Designing a minibinder against a bacterial DUF1330 domain-containing protein

A proline set in a helix, directly after a glycine, is the most distinctive residue of the site on this bacterial DUF1330 domain-containing protein. The site runs from that helix across neighboring strands and loops, and the binder is a helical miniprotein of 92 residues. Every structure and every verdict on binding here comes from computation, not from measurement.

Target sequence: MAKAYVVAMLKINDAQAMGPYMTAVETTVTDHGGRYLVRGGAQHYTEGDPNPVAVVLEFPDSDSAIEWKSSGAYQEILPFRLDNSEGPLVICDGV

Starting binder: NVAEKLFKLILKYEKKAGSEDELRQAKIVLYLFAYGMDPEELKELLKKMKKKKPKTKEEYLKAVDEVYDELGDEANKENVKYYIEYYFEENQ

Computed backbone of the complex, before any changes:
């Protein structure tokens, strides 16, 4: 019933090494019914010195988001992000 | 896919770079790509940078204005300009 959201604040440590992730990630998201609501962008107000790249994905429900996260296609590219960036990521329910 | 084609194009331009300015142009577009900026629009930006050969932050911002005003994409113009500002703050 409630939609689910992936919320992340990322710092990119190696832009070139992120390339393979960036070429493929959006397809993995849309294949599971997700979409970007925020994908980088001007930060008009900050508290606590957040990382420069905000990401918000919307999925139709938490099962879809979990299926995306554990999918073979996403798991193949995930190491490019984990090895070349840092910052928090959560999957949570919307209201 | 467009994102893969852009990534390969940036890497090719970086490899062919014959000056520090050309190398920086490639690295800035690569940075914007890694930050999630739209690949079709970044292709046009890279083309503009190859022609104009911007050197200063202000020249990069002007190139962005020219490309994104032609594309008619005000929101992504502001996002790209934000990250160009951020790039120069981190590398000064």
């Amino acid at each position: 019933m409630a939609k689910a959201y992936v919320v992340a604040m990322l710092k990119i440590n190696d832009a070139q090494a992120m390339g393979p992730y960036m070429t493929a990630v959006e397809t993995t998201v849309t294949d599971h019914g997700g979409r970007y609501l925020v994908r980088g962008g001007a930060q008009h107000y900050t508290e606590g010195d957040p990382n420069p790249v905000a990401v918000v994905l919307e999925f139709p429900d938490s099962d879809s988001a979990i299926e995306w996260k554990s999918s073979g296609a996403y798991q193949e590219i995930l190491p490019f992000r984990l090895d070349n960036s840092e910052g928090p990521l959560v999957i949570c329910d919307g209201v | 896919n467009v994102a893969e084609k852009l990534f390969k194009l940036i890497l090719k331009y970086e490899k062919k770079a014959g000056s520090e300015d050309e190398l920086r142009q490639a690295k800035i577009v690569l940075y914007l790509f890694a930050y999630g900026m739209d690949p079709e629009e970044l292709k046009e930006l890279l083309k503009k940078m190859k022609k104009k050969k911007p050197k200063t932050k202000e020249e990069y911002l002007k190139a962005v204005d020219e490309v994104y005003d032609e594309l008619g994409d005000e929101a992504n113009k502001e996002n790209v300009k934000y990250y160009i500002e951020y790039y120069f703050e981190e590398n000064q």

In the starting model, binder helix 1 lies along the target helix from Gln16 through Pro20 to Thr23. Binder helix 2 reaches that same helix and target Ile12, Pro52 and Val53, while helix 5 meets the target's Gly40 to Gln43 loop and Pro52. Each variant carries mutations in the binder and is compared with the parent, the best design up to that point.

1. Q: What happens with Ala3Glu, Leu11Ala and Glu14Lys, all in helix 1? A: The variant is expected to hurt binding badly. Glu3 still touches target Thr23 but brings its negative charge close to target Glu26, and Ala11 loses the leucine's contact with target Gln16. Lys14 gains a hydrogen bond to that glutamine. Charge repulsion and lost packing are both plausible causes, and this variant cannot separate them.

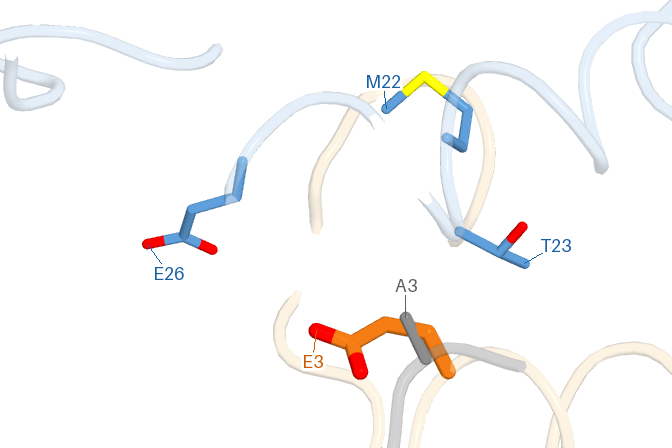
Ala3Glu beside target Met22, Thr23 and Glu26, with the old side chain in gray, the new one in orange and target residues in blue. These views use one predicted model apiece and draw its polar contacts as dashes; the description keeps to bonds found in a majority of the models.

2. Q: What does Glu4Asp do in helix 1? A: It is expected to make little difference, so the parent stays. Aspartate keeps the charge, is one carbon shorter, and rests against target Thr23 as glutamate does. The extra length seems unnecessary.

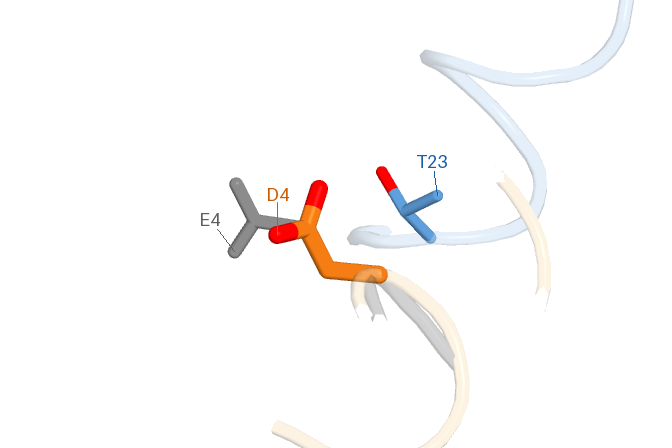
Glu4Asp beside target Thr23.

3. Q: How does Phe7Ile, further along helix 1, fare? A: This mutation is expected to hurt a great deal. The phenylalanine covers target Gly19, Pro20 and Thr23, whereas isoleucine only grazes Thr23, and binder Leu11 also loses target Gln16. Glycine leaves the helix backbone exposed, and proline stacks well with aromatic rings. A flat ring probably suits this patch in a way that a short, branched side chain cannot.

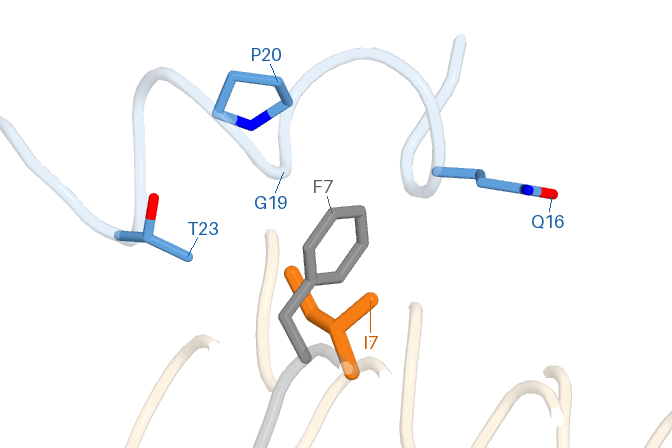
Phe7Ile with target Gln16, Gly19, Pro20 and Thr23.

4. Q: What comes of Ala3Ser and Leu11Ala in helix 1, with Asn79Asp in helix 5? A: Together they are expected to hurt severely. The variant cannot be placed reliably on the target, so its contacts are unknown. In the parent, Ala3 touches target Thr23, Leu11 touches target Gln16, and Asn79 lies against target Gly41 while hydrogen bonding to the Ala42 backbone. Aspartate lacks the amide's ability to donate such a bond, though Leu11Ala, shared with variant 1, is also a suspect.

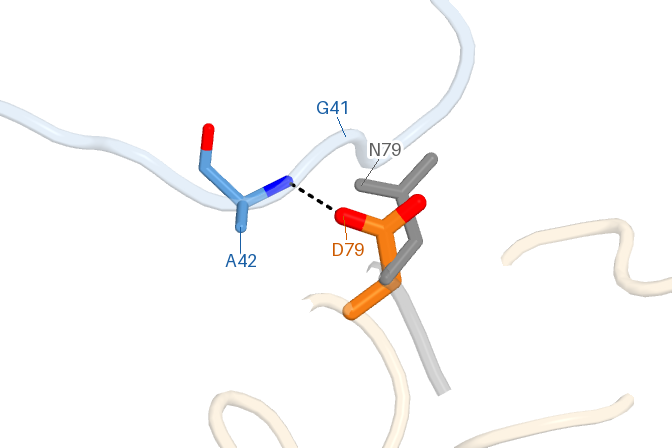
Asn79Asp with target Gly41 and Ala42.

5. Q: What is the effect of Tyr35Ala in helix 2? A: It is expected to help, and this variant becomes the parent. Tyrosine presses against target Ile12, Pro52 and Val53, while alanine only brushes Ile12, Arg39, Gly40 and Val53. Its neighbors gain, however: binder Tyr31 now meets target Ile12 and Ala15, and binder Phe33 meets target Gly19. Binder Leu30 loses target Ala15, and binder Tyr83 loses its hydrogen bond to the target Gly41 backbone. Removing the bulky ring may let helix 2 settle into a better position overall.

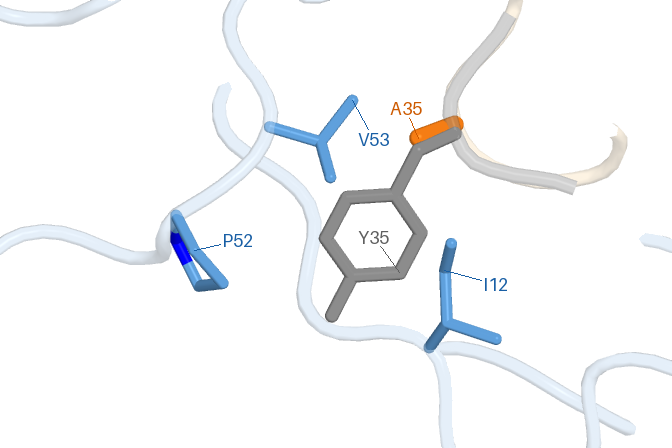
Tyr35Ala with target Ile12, Pro52 and Val53.

6. Q: What about Val64Ala in helix 4? A: Predicted binding stays about level, and the mutation is not kept. Neither side chain makes lasting contact with the target. Binder Tyr83 loses a hydrogen bond to the target Gly40 backbone, with no evident cost.

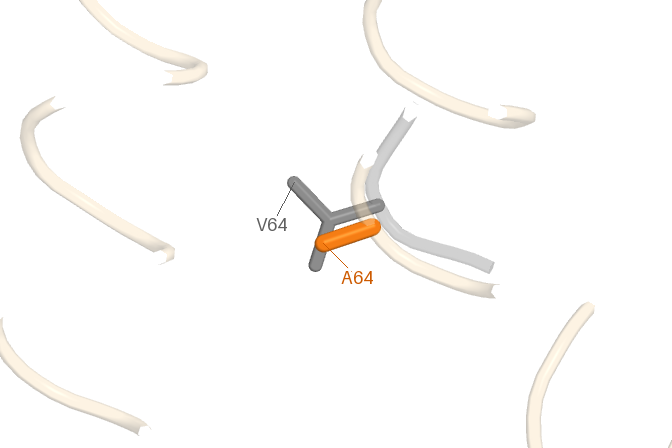
Val64Ala, with no target residue near enough to be drawn.

7. Q: What does Ala35Phe do in helix 2? A: Phenylalanine is expected to hurt, so alanine stays. The ring lies against target Ile12 and Val53, and binder Leu30 regains target Ala15. But binder Tyr31 and Ala34 lose target Ile12, and binder Phe33 loses target Gly19. Since both tyrosine and phenylalanine trail alanine, the trouble appears to be bulk rather than the tyrosine's hydroxyl.

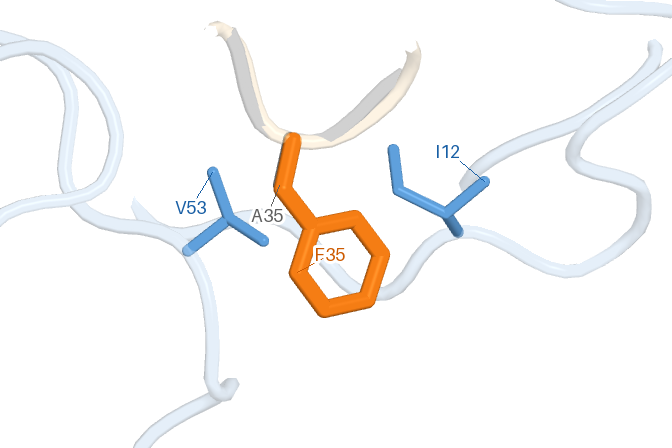
Ala35Phe with target Ile12 and Val53.

8. Q: How do Leu30Arg in helix 2, Met37Ser in the following loop and Tyr83Ile in helix 5 fare together? A: The combination is expected to hurt. Arg30 keeps target Gln16 and adds Ala15, but Ser37 lets go of target Gly40. Ile83 only skims target Gly40, Pro52 and Val53, and cannot make the tyrosine's hydrogen bonds to the Gly40 and Pro52 backbone. Binder Tyr82 gains a hydrogen bond to target Gln43, while contacts with target Gln16, Gly19 and Pro20 fall away elsewhere. The looser hold around Gly40 is a plausible cause, though no mutation is isolated.

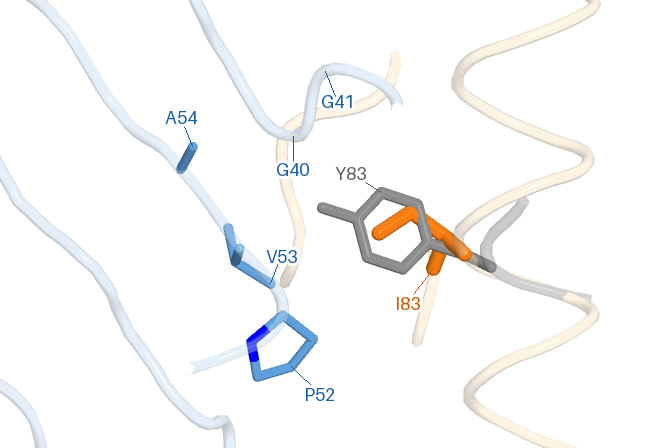
Tyr83Ile with target Gly40, Gly41, Pro52 and Val53.

9. Q: What follows from Glu14Tyr, Leu30Phe and Glu78Gln, in helices 1, 2 and 5? A: The expected effect is roughly neutral, and the parent is unchanged. Phe30 adds target Ala15 to the leucine's contact with Gln16. Before and after, position 14 only brushes target Gln16 and position 78 only brushes target Ala42, which suggests that both lie at the rim of the interface.

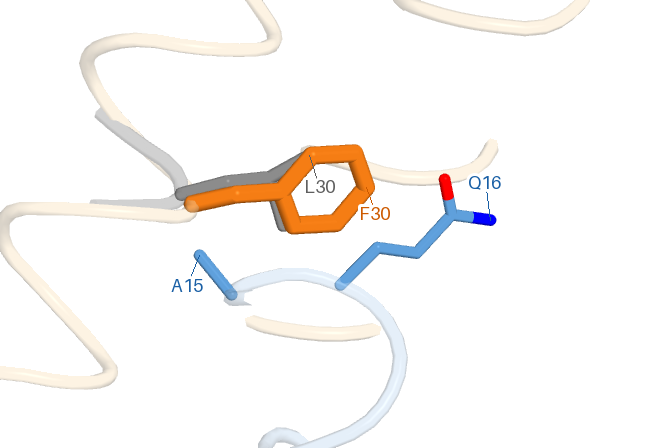
Leu30Phe with target Ala15 and Gln16.

10. Q: What happens with Ile10Leu, Lys48His and Tyr83His, in helices 1, 3 and 5? A: This set is expected to help, and all three mutations pass into the new parent. Binder positions 10 and 48 stay clear of the target. His83 keeps the hydrogen bond to the target Gly40 backbone and the packing with Gly40 and Val53, but gives up Pro52. A smaller polar ring may fit well beside this exposed backbone. Still, the contacts alone do not explain the gain, and the other mutations could act through the binder's fold.

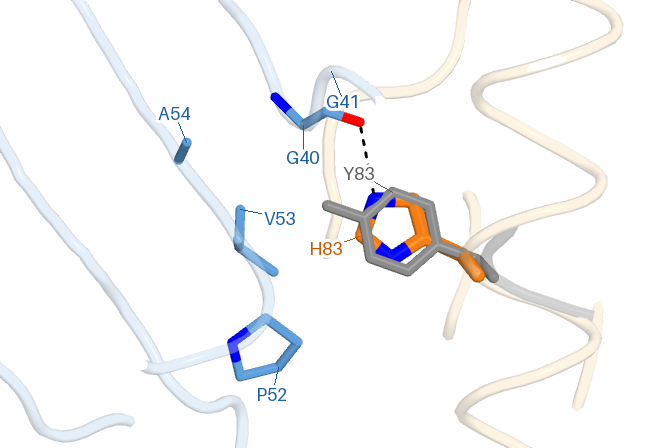
Tyr83His with target Gly40, Gly41, Pro52 and Val53.

11. Q: What do Phe7His and Glu14Pro in helix 1 do alongside Met37Ile? A: They are expected to hurt, and none is kept. His7 still covers target Gly19, Pro20 and Thr23, and adds a hydrogen bond to the Gln16 backbone. Pro14 loses a faint contact with target Gln16, and Ile37 loses target Gly40. Binder Asn1 also drops its hydrogen bond to the target Thr23 backbone, and binder Phe33 leaves target Gly19. Proline tends to disrupt helices, so it or the loss of methionine may matter more than the change of ring.

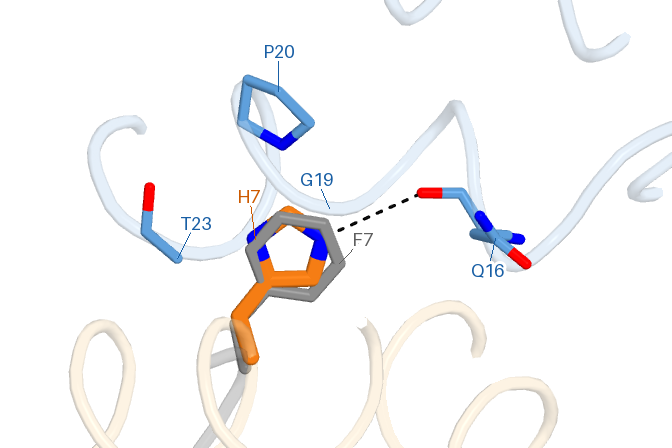
Phe7His with target Gln16, Gly19, Pro20 and Thr23.

12. Q: How does Tyr82Phe fare in helix 5? A: No real change is expected, and tyrosine stays. Phenylalanine keeps the contacts with target Ala42 and Gln43 and also reaches Pro52. The hydroxyl appears to contribute little.

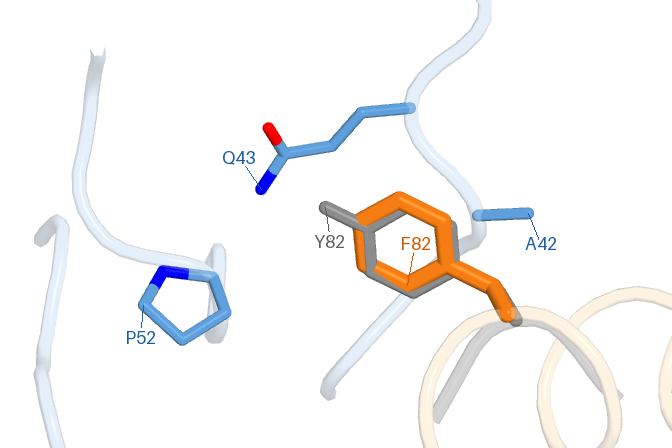
Tyr82Phe with target Ala42, Gln43 and Pro52.

13. Q: What comes of Glu4Asn, Leu30Ser and Glu78Arg, in helices 1, 2 and 5? A: The variant is expected to bind much like the parent, which stands. Asn4 keeps target Thr23, Arg78 remains at the fringe of target Ala42, and Ser30 trades firm contact with target Gln16 for a light touch on Ala15 and Gln16. Binder Glu14 gains a hydrogen bond to target Gln16, while binder Phe33 loses target Gly19. Unless the effects cancel, all three positions are permissive.

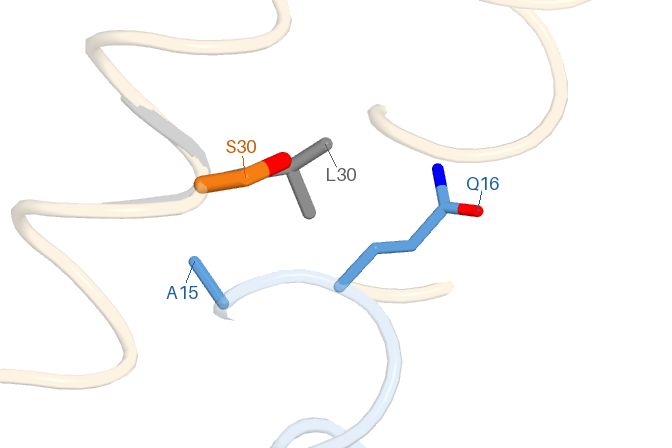
Leu30Ser with target Ala15 and Gln16.

14. Q: And Tyr82Ser in helix 5? A: It is expected neither to help nor to hurt appreciably, and is not adopted. Serine keeps target Ala42 but no longer reaches Gln43. With tyrosine, phenylalanine and serine all comparable, the ring here seems dispensable.

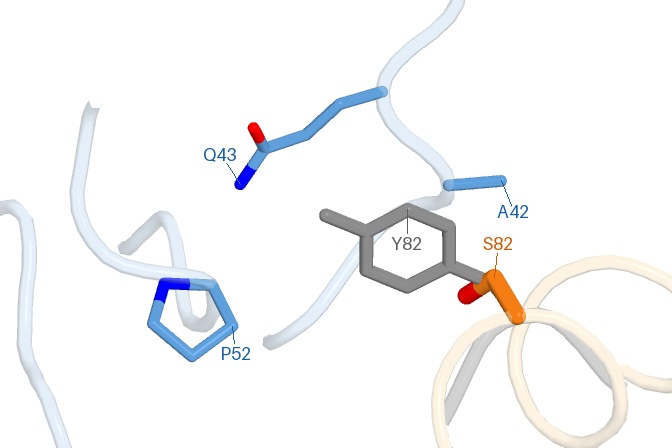
Tyr82Ser with target Ala42, Gln43 and Pro52.

15. Q: What is the result of Leu30Phe and Ala34Trp in helix 2, with Tyr86Asp in helix 5? A: These mutations are expected to hurt heavily. Phe30 again meets target Ala15 and Gln16. Trp34 keeps the alanine's contacts with target Ile12, Ala15 and Met18 and extends to target Leu10, Met22 and Ser85, but binder Phe33 loses target Gly19 and Thr23. Asp86 still touches target Pro52, now offering a charge in place of a ring. Because Phe30 is tolerated in variant 9, crowding by tryptophan or a poor match between aspartate and proline is the likelier cause.

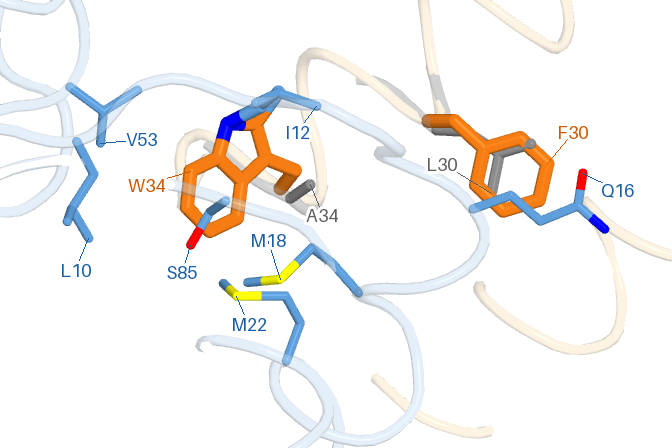
Ala34Trp and Leu30Phe with target residues including Ile12, Gln16, Met18 and Met22.

16. Q: What does Ala3Gly do near the start of helix 1? A: Little shifts in predicted binding, and alanine stays. Without the methyl group, the contact with target Thr23 becomes faint, and binder Phe33 loses target Gly19. Neither loss seems to matter much here.

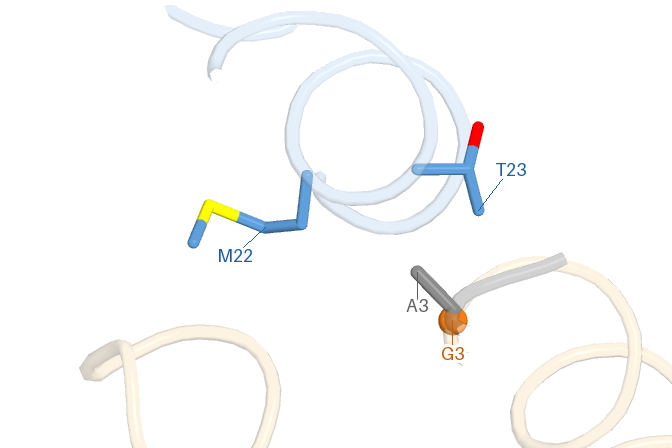
Ala3Gly with target Met22 and Thr23.

17. Q: How does Leu11Asn fare in helix 1? A: It is expected to be about even with the parent, which is retained. Asparagine replaces the leucine's packing against target Gln16 with a hydrogen bond. Binder Phe7 now touches that glutamine too, and binder Glu14 hydrogen bonds to it. Glutamine offers both a carbon chain and a polar tip, so either kind of partner may serve.

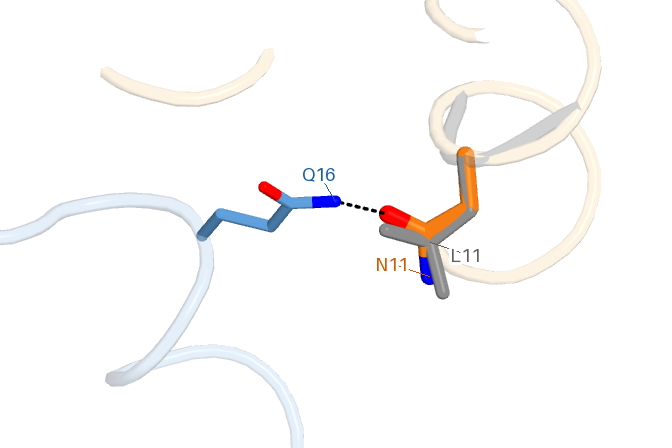
Leu11Asn beside target Gln16.

18. Q: What happens with Phe7Ile in helix 1, plus Ala34Gln and Ala35Phe in helix 2? A: The trio is expected to hurt greatly, and the parent stays. No dependable bound arrangement emerges, so the new contacts are unknown. Phe7Ile and Ala35Phe are each unfavorable alone, which may be explanation enough. Gln34 puts a longer, polar side chain where alanine nestles among target Ile12, Ala15 and Met18, but its own effect cannot be judged.

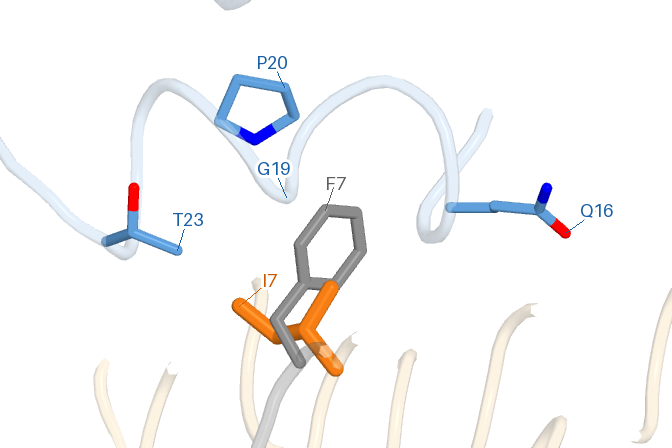
Phe7Ile, with the variant laid onto the earlier design's pose, beside target Gln16, Gly19, Pro20 and Thr23.

The best design is variant 10, which differs from the start by Ile10Leu, Tyr35Ala, Lys48His and Tyr83His. It is predicted to bind far better than the starting design, and its interface is modelled with confidence.

Final binder: NVAEKLFKLLLKYEKKAGSEDELRQAKIVLYLFAAGMDPEELKELLKHMKKKKPKTKEEYLKAVDEVYDELGDEANKENVKYHIEYYFEENQ

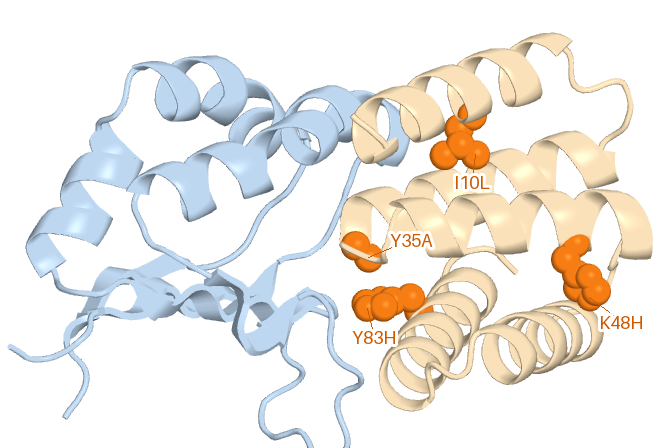
The whole final complex, with the target in pale blue, the binder in pale orange and side chains that differ from the start as orange spheres.

What does this target want from a binder? The clearest predictions favor an aromatic ring at binder position 7, over target Gly19, Pro20 and Thr23, and a small side chain at position 35. Alanine there seems to let binder Tyr31, Phe33 and Ala34 settle against target Ile12 and the adjoining helix. Isoleucine at 7 and a bulky ring at 35 are the choices to avoid.

Around the target's Gly40 to Ala42 loop, the favored designs have hydrogen-bonding side chains, His83 and Asn79, with Met37 alongside and Tyr86 against target Pro52. That evidence comes from combined mutations and is less certain. So are the warnings against a large residue at binder position 34, alanine at 11, proline at 14 and an acid at 3, near target Glu26. Position 11 accepts leucine or asparagine against target Gln16, and positions 4, 30, 78 and 82 appear to allow considerable freedom. Overall, the predictions favor a close fit of whole helices over the most contacts for any one side chain.